Student: The starting design is a helical minibinder of 65 residues, and its target is a methyltransferase putative zinc binding domain-containing protein from a Candidatus Woesearchaeota archaeon, or possibly one domain of it.

Target sequence: MSTKPMKPLSKPKQTVDLSKADTLQCEECDNYLFITSYVIKRISAILSPTGQEGLVPVQVYSCGNCGAVPKKLLEGSGLET

Starting binder: SYMLRHQMENNLRILDMSGDPRLRREYMREAERAMERAERTGDIYRGMRELNKIFIRYFLRMMAN

In silico complex, binder last:
Amino acid sequence: MSTKPMKPLSKPKQTVDLSKADTLQCEECDNYLFITSYVIKRISAILSPTGQEGLVPVQVYSCGNCGAVPKKLLEGSGLET
Amino acid sequence: SYMLRHQMENNLRILDMSGDPRLRREYMREAERAMERAERTGDIYRGMRELNKIFIRYFLRMMAN
Repeated sequence: MSTKPMKPLSKPKQTVDLSKADTLQCEECDNYLFITSYVIKRISAILSPTGQEGLVPVQVYSCGNCGAVPKKLLEGSGLET
Repeated sequence: SYMLRHQMENNLRILDMSGDPRLRREYMREAERAMERAERTGDIYRGMRELNKIFIRYFLRMMAN
């Protein structure tokens, strides 16, 4: 491990046919294009380790049409709202 | 997976603004473990959620300094 990674799937002996793979679609509108977005979490002065309000940028992927974030990405993460 | 590594690297660029090599090292250790778990289980969404939870903890720690 210290000198080489484990042999990953990066060396397949045959090509992958992506036409057979499912395309991830937005749960709300079925759009299939996603963009990198940020949820900005405002941390109140009471909760903040500095005693001041803070803004935490949390990376997510969102639907390029309606902005919905896949629910699986949000579950149990504190980003559900 | 490459998606998880990209997420980790993006988070690291933000955390590196602290200039704290111990914070960087500890974050990397936790993030790599989360990515290994996701690869072993095939659960990429869980991996993304774990990386976000880890990032939030280290970002808040960076703010405290």

How does the binder sit?

Tutor: Mostly on helix 3. Binder Y45, M48, R49 and K53 meet target Y61 and the stretch from K72 to G76. Binder N52, I56 and F59 follow the target strand from V56 to Q59, while binder L60 and A64 rest against target P49. From helix 1, M3 touches target Y61 and N10 hydrogen-bonds to target Q59. All structures and binding changes here are computed predictions, with nothing measured in a lab.

Student: The first step is I14->E, where the helix 1 isoleucine only grazes target P57. What happens?

Tutor: The score is essentially unchanged, so the starting design remains the current lead. E14 lies against target Y38 and hydrogen-bonds to it, and binder H6, Q7 and F55 also pick up contacts. Extra contacts evidently need not bring a predicted gain.

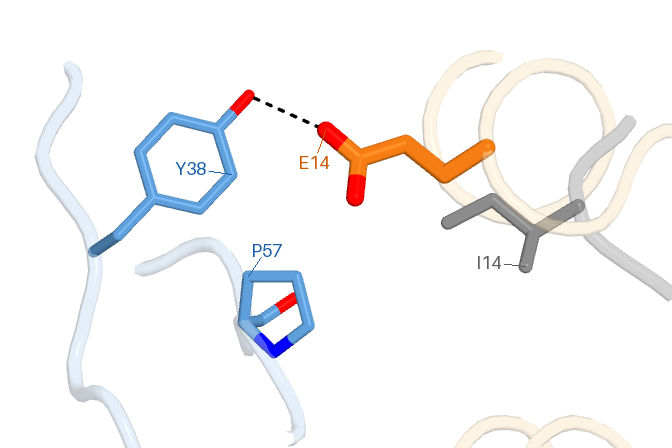
Binder I14->E near target Y38 and P57, with the old side chain gray, the new one orange and target residues blue. Only one of the repeated predictions is pictured each time, with dashes for its possible hydrogen bonds; the text goes by what most predictions agree on, which may be fewer bonds.

Student: Binder R49 lies against target K72, L73 and E75, and hydrogen-bonds to the backbone of K72 and E75. What about R49->W?

Tutor: That is expected to hurt, and R49 stays. The binder can no longer be placed with confidence. A rigid, bulky indole may fit poorly where a flexible arginine can reach backbone oxygens.

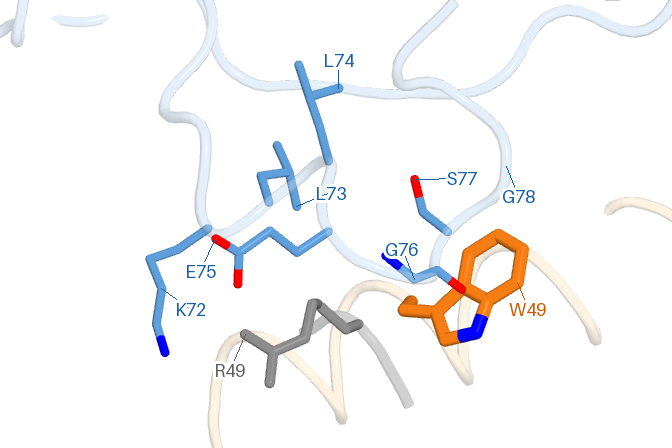
Binder R49->W beside the target stretch from K72 to G78.

Student: Next is N10->S/R49->T/F59->S. Besides that arginine, it changes the asparagine bonded to target Q59 and the phenylalanine covering target V56 and P57.

Tutor: It comes out about level and is not kept. S10 still bonds to target Q59, T49 touches target L73, L74 and S77, and S59 retains target V56. Binder H6, Q7 and F55 gain contacts, while N52 loses its backbone bond to target Q59. Gains and losses may cancel, but the replacements cannot be judged separately.

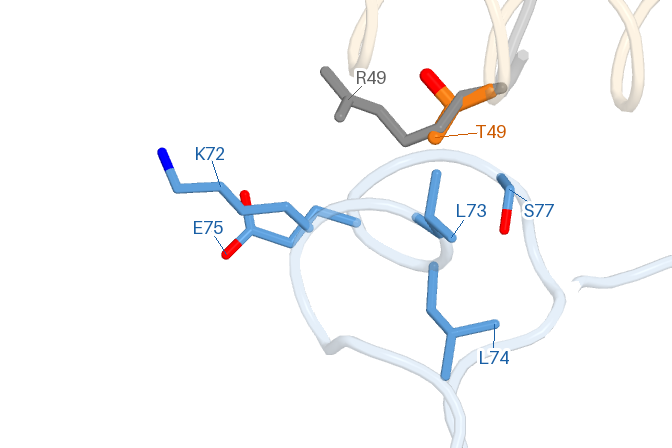
Binder R49->T with target K72, L73, L74, E75 and S77.

Student: What of H6->M, in helix 1? The histidine has no consistent target contact in the current lead.

Tutor: It makes no appreciable difference, so H6 remains. Methionine finds no steady partner either, which suggests that this position is peripheral.

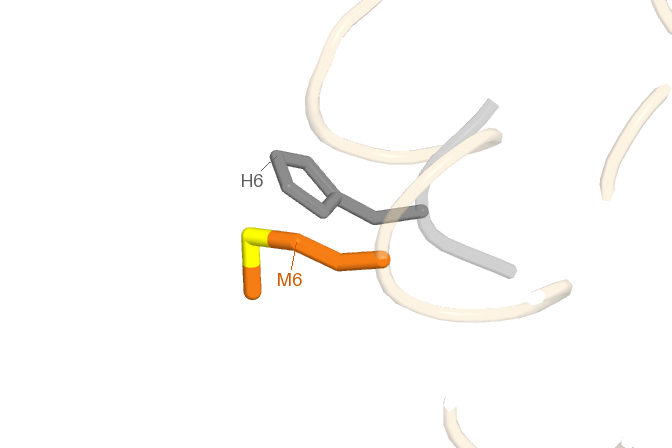
Binder H6->M, with no target residue close enough to draw.

Student: Near the end of helix 3, L60 rests on target P49. How does L60->Y fare?

Tutor: It is inferior by the score and is dropped. No reliable binding arrangement emerges. Perhaps the larger, hydroxyl-bearing ring cannot settle against this target loop as leucine does.

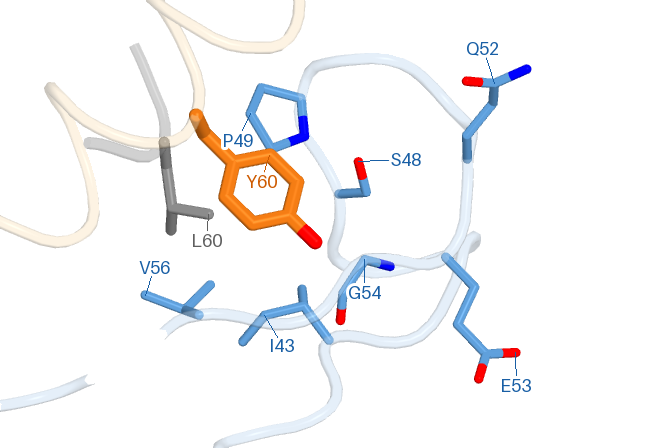
Binder L60->Y among target residues including I43, S48, P49 and V56.

Student: And F59->I, replacing the ring that lies over target V56 and P57?

Tutor: A predicted loss, so F59 stays. The binder's placement becomes uncertain. Hydrophobic character alone seems insufficient here, and the branched shape of isoleucine may suit the strand less well.

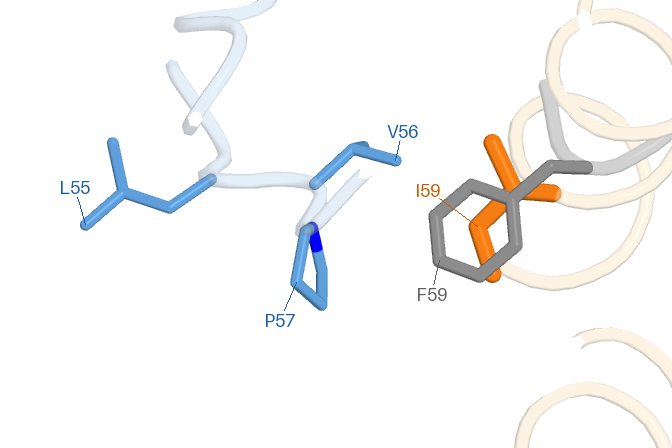
Binder F59->I beside target L55, V56 and P57.

Student: What if F59->N puts a polar amide against those same target residues?

Tutor: The modelled interface deteriorates, and the current lead stands. Again there is no dependable pose. Losing the ring's nonpolar surface could matter, but serine is tolerated here alongside two other replacements, so an aromatic residue is not always required.

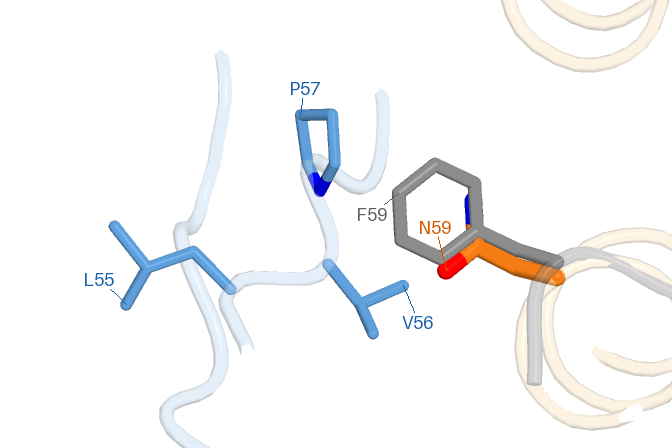
Binder F59->N beside target L55, V56 and P57.

Student: In the middle of helix 3, N52 touches target V58 and hydrogen-bonds to the backbone of target Q59. What does N52->T do?

Tutor: The result is roughly a tie, and N52 is retained. T52 only brushes target V58, Q59 and S77. Binder N10 loses its bond to Q59 and binder M48 leaves target Y61, while binder H6 engages that tyrosine. This may compensate, though the contacts don't clearly explain the tie.

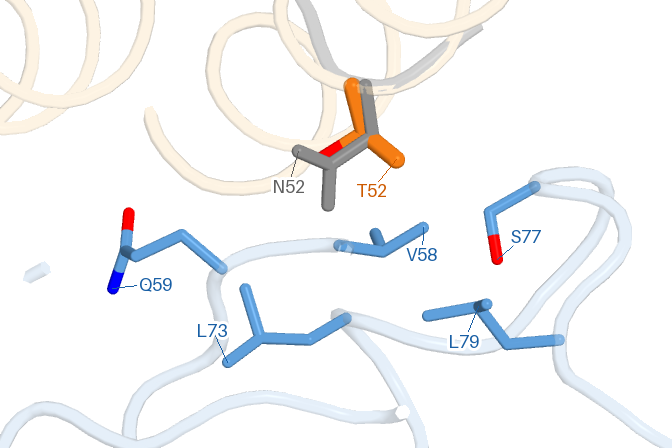
Binder N52->T with target V58, Q59, L73, S77 and L79.

Student: Early in helix 3, Y45 leans on target K72 and L73. How about Y45->K?

Tutor: It is expected to hurt and is set aside. The prediction cannot settle on a placement. Lysine gives up the ring's packing surface and may also bring a positive charge too near target K72.

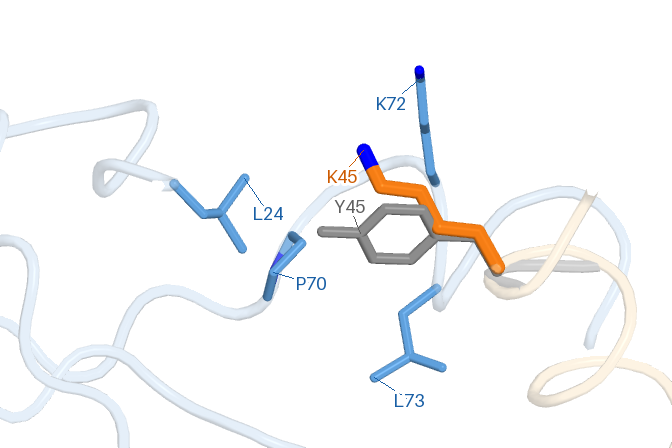
Binder Y45->K, laid onto the earlier design's pose, with target L24, P70, K72 and L73.

Student: And Y45->A, which puts a methyl group in place of the side chain touching target K72 and L73?

Tutor: That is also inferior by the score, leaving Y45 in place. The pose is again uncertain. Since alanine is uncharged, lost packing is a plausible cause common to both results.

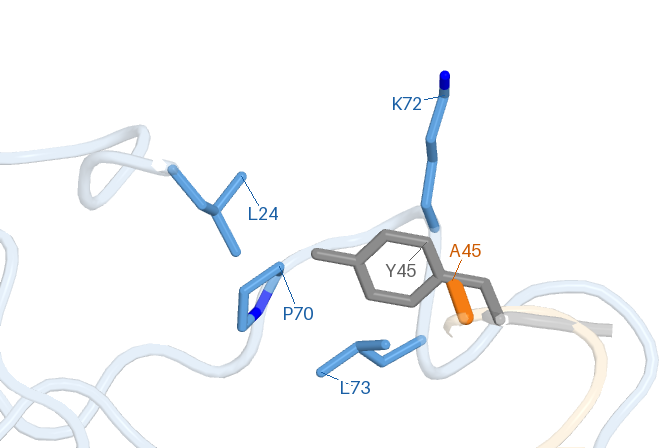
Binder Y45->A with target L24, P70, K72 and L73.

Student: The next step is M17->R/Y45->M/R49->N. Binder M17, in helix 1, has no steady contact, Y45 touches target K72 and L73, and R49 bonds to the nearby target backbone.

Tutor: The modelled interface improves, and this becomes the current lead. R17 has no steady partner, but M45 nestles among target L24, P70, K72 and L73, and N49 hydrogen-bonds to the backbone of target K72, L73 and E75. Binder D43 gains a salt bridge to target K72, and binder K53 gains a backbone bond to target E75 and packing against G76. Flexible methionine and compact asparagine may let this end fit more closely, though no single replacement can take the credit.

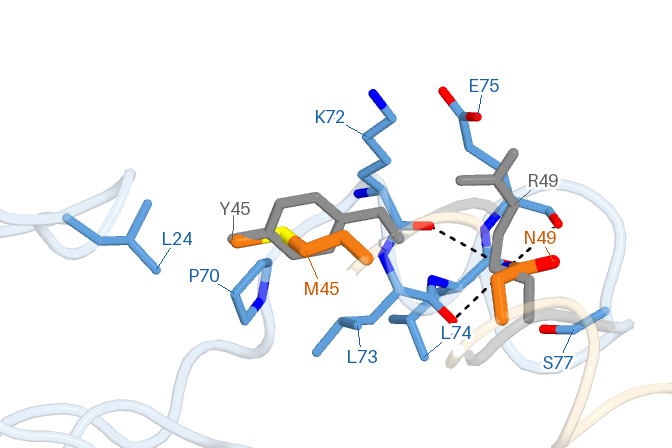
Binder R49->N/Y45->M with target L24, P70, K72 to E75, and S77.

Student: On that design, what does M48->A do? This helix 3 methionine contacts target Y61 and L73.

Tutor: It brings a predicted loss, so M48 stays. There is no trustworthy pose to inspect. Methionine probably fills the space between the target's strand and helix, which alanine is too short to span.

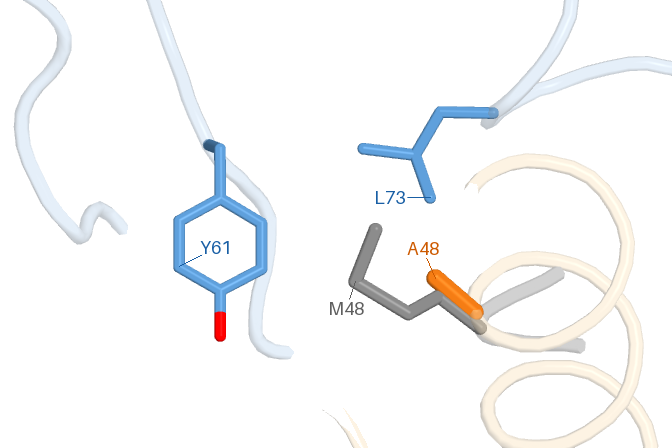
Binder M48->A with target Y61 and L73.

Student: Binder L60 now only skims target I43, P49 and V56. What about L60->R?

Tutor: The modelled interface deteriorates, and leucine is kept. As with tyrosine, the binder has no clear placement. Leucine's faint contacts hardly explain this, but both replacements are larger and more polar, and may be awkward beside this nonpolar patch.

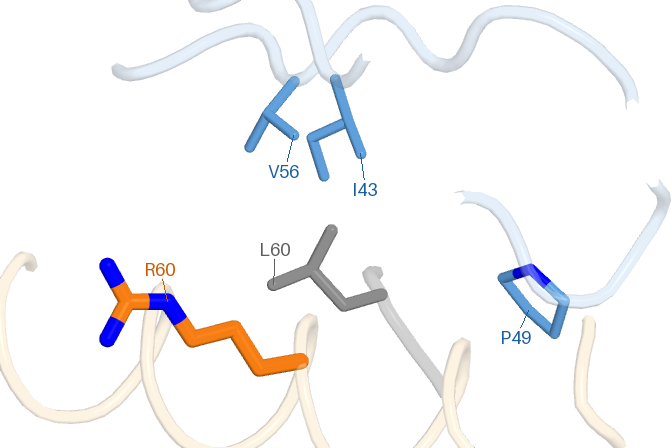
Binder L60->R with target I43, P49 and V56.

Student: Also in helix 3, F55 lightly touches target V56 and P57. What about F55->Y?

Tutor: That gives a large predicted gain and becomes the current lead. Y55 hydrogen-bonds to the backbone of target P57 and lies against P57 and V58. Binder Q7 gains a backbone bond to target Q59, while binder N49 loses the one to target L73. The added hydroxyl probably satisfies an exposed carbonyl on the strand and holds the ring in position.

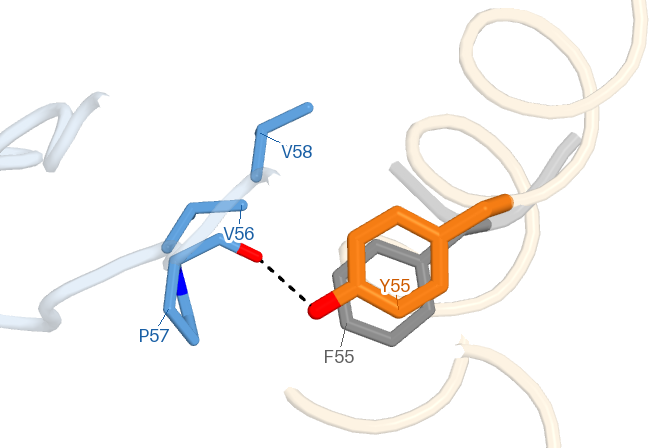
Binder F55->Y with target V56, P57 and V58.

Student: Binder K53 bonds to the backbone of target E75 and runs along G76 and S77. How does K53->A fare?

Tutor: It is far inferior by the score, so K53 remains. A53 scarcely reaches target S77, and a new bond from binder N49 to that serine does not make up the difference. Lysine's length and amino group both seem useful for holding this loop.

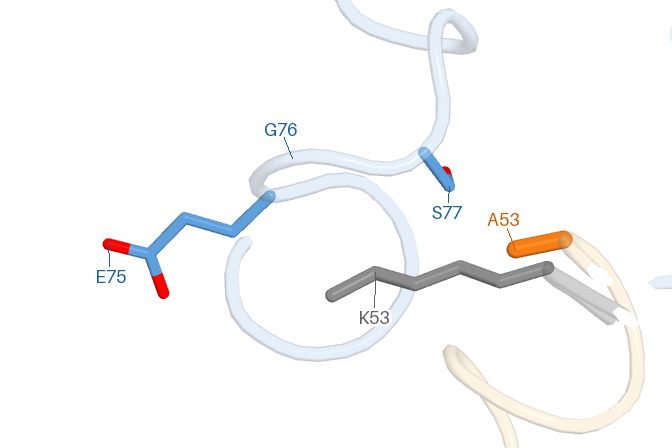
Binder K53->A with target E75, G76 and S77.

Student: And R46->I, where the helix 3 arginine makes only glancing contact with target K72?

Tutor: It is expected to help and is carried forward. I46 sits against target K72, binder N49 gains contact with target L74, and binder M45 loses contact with target L73. Isoleucine may suit the hydrocarbon part of that lysine while removing a like charge from beside it.

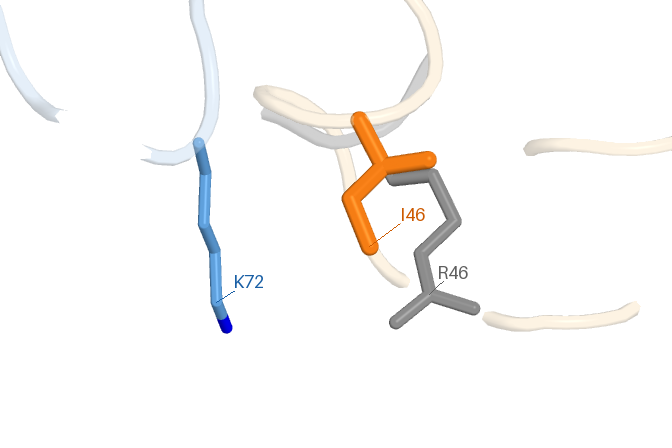
Binder R46->I with target K72.

Student: Which design comes out best overall?

Tutor: The one carrying M17->R/Y45->M/R46->I/R49->N/F55->Y. It is far superior to the start by the score, and its interface is predicted with confidence.

Final binder: SYMLRHQMENNLRILDRSGDPRLRREYMREAERAMERAERTGDIMIGMNELNKIYIRYFLRMMAN

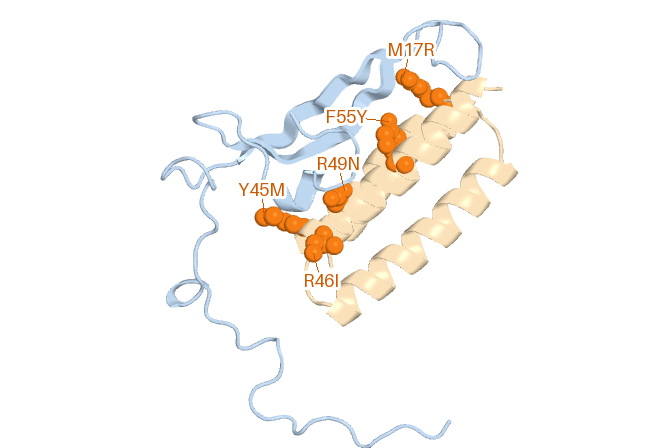
The whole final complex, with the target pale blue, the binder pale orange and side chains that differ from the start as orange spheres.

Student: What does this target want from a binder?

Tutor: The predictions favor a helix that combines nonpolar packing with hydrogen bonds to the target's backbone. Along the target strand from V56 to Q59, they favor binder Y55 for its ring and hydroxyl, with I56 and F59 packing nearby. Binder N52, Q7 and N10 add bonds to target Q59, although position 52 also tolerates threonine.

Around target K72 to S77, they favor a long hydrogen-bond donor at binder 53, as lysine provides, and a nonpolar isoleucine at 46, with binder D43 pairing with target K72. Binder M48 spans target Y61 and L73. Methionine at binder 45 and asparagine at 49 also fit, though their support comes from a combined step.

The predictions argue against trimming binder 45, 48 or 53 to alanine, and against lysine at 45, tryptophan at 49, isoleucine or asparagine at 59, and tyrosine or arginine at 60.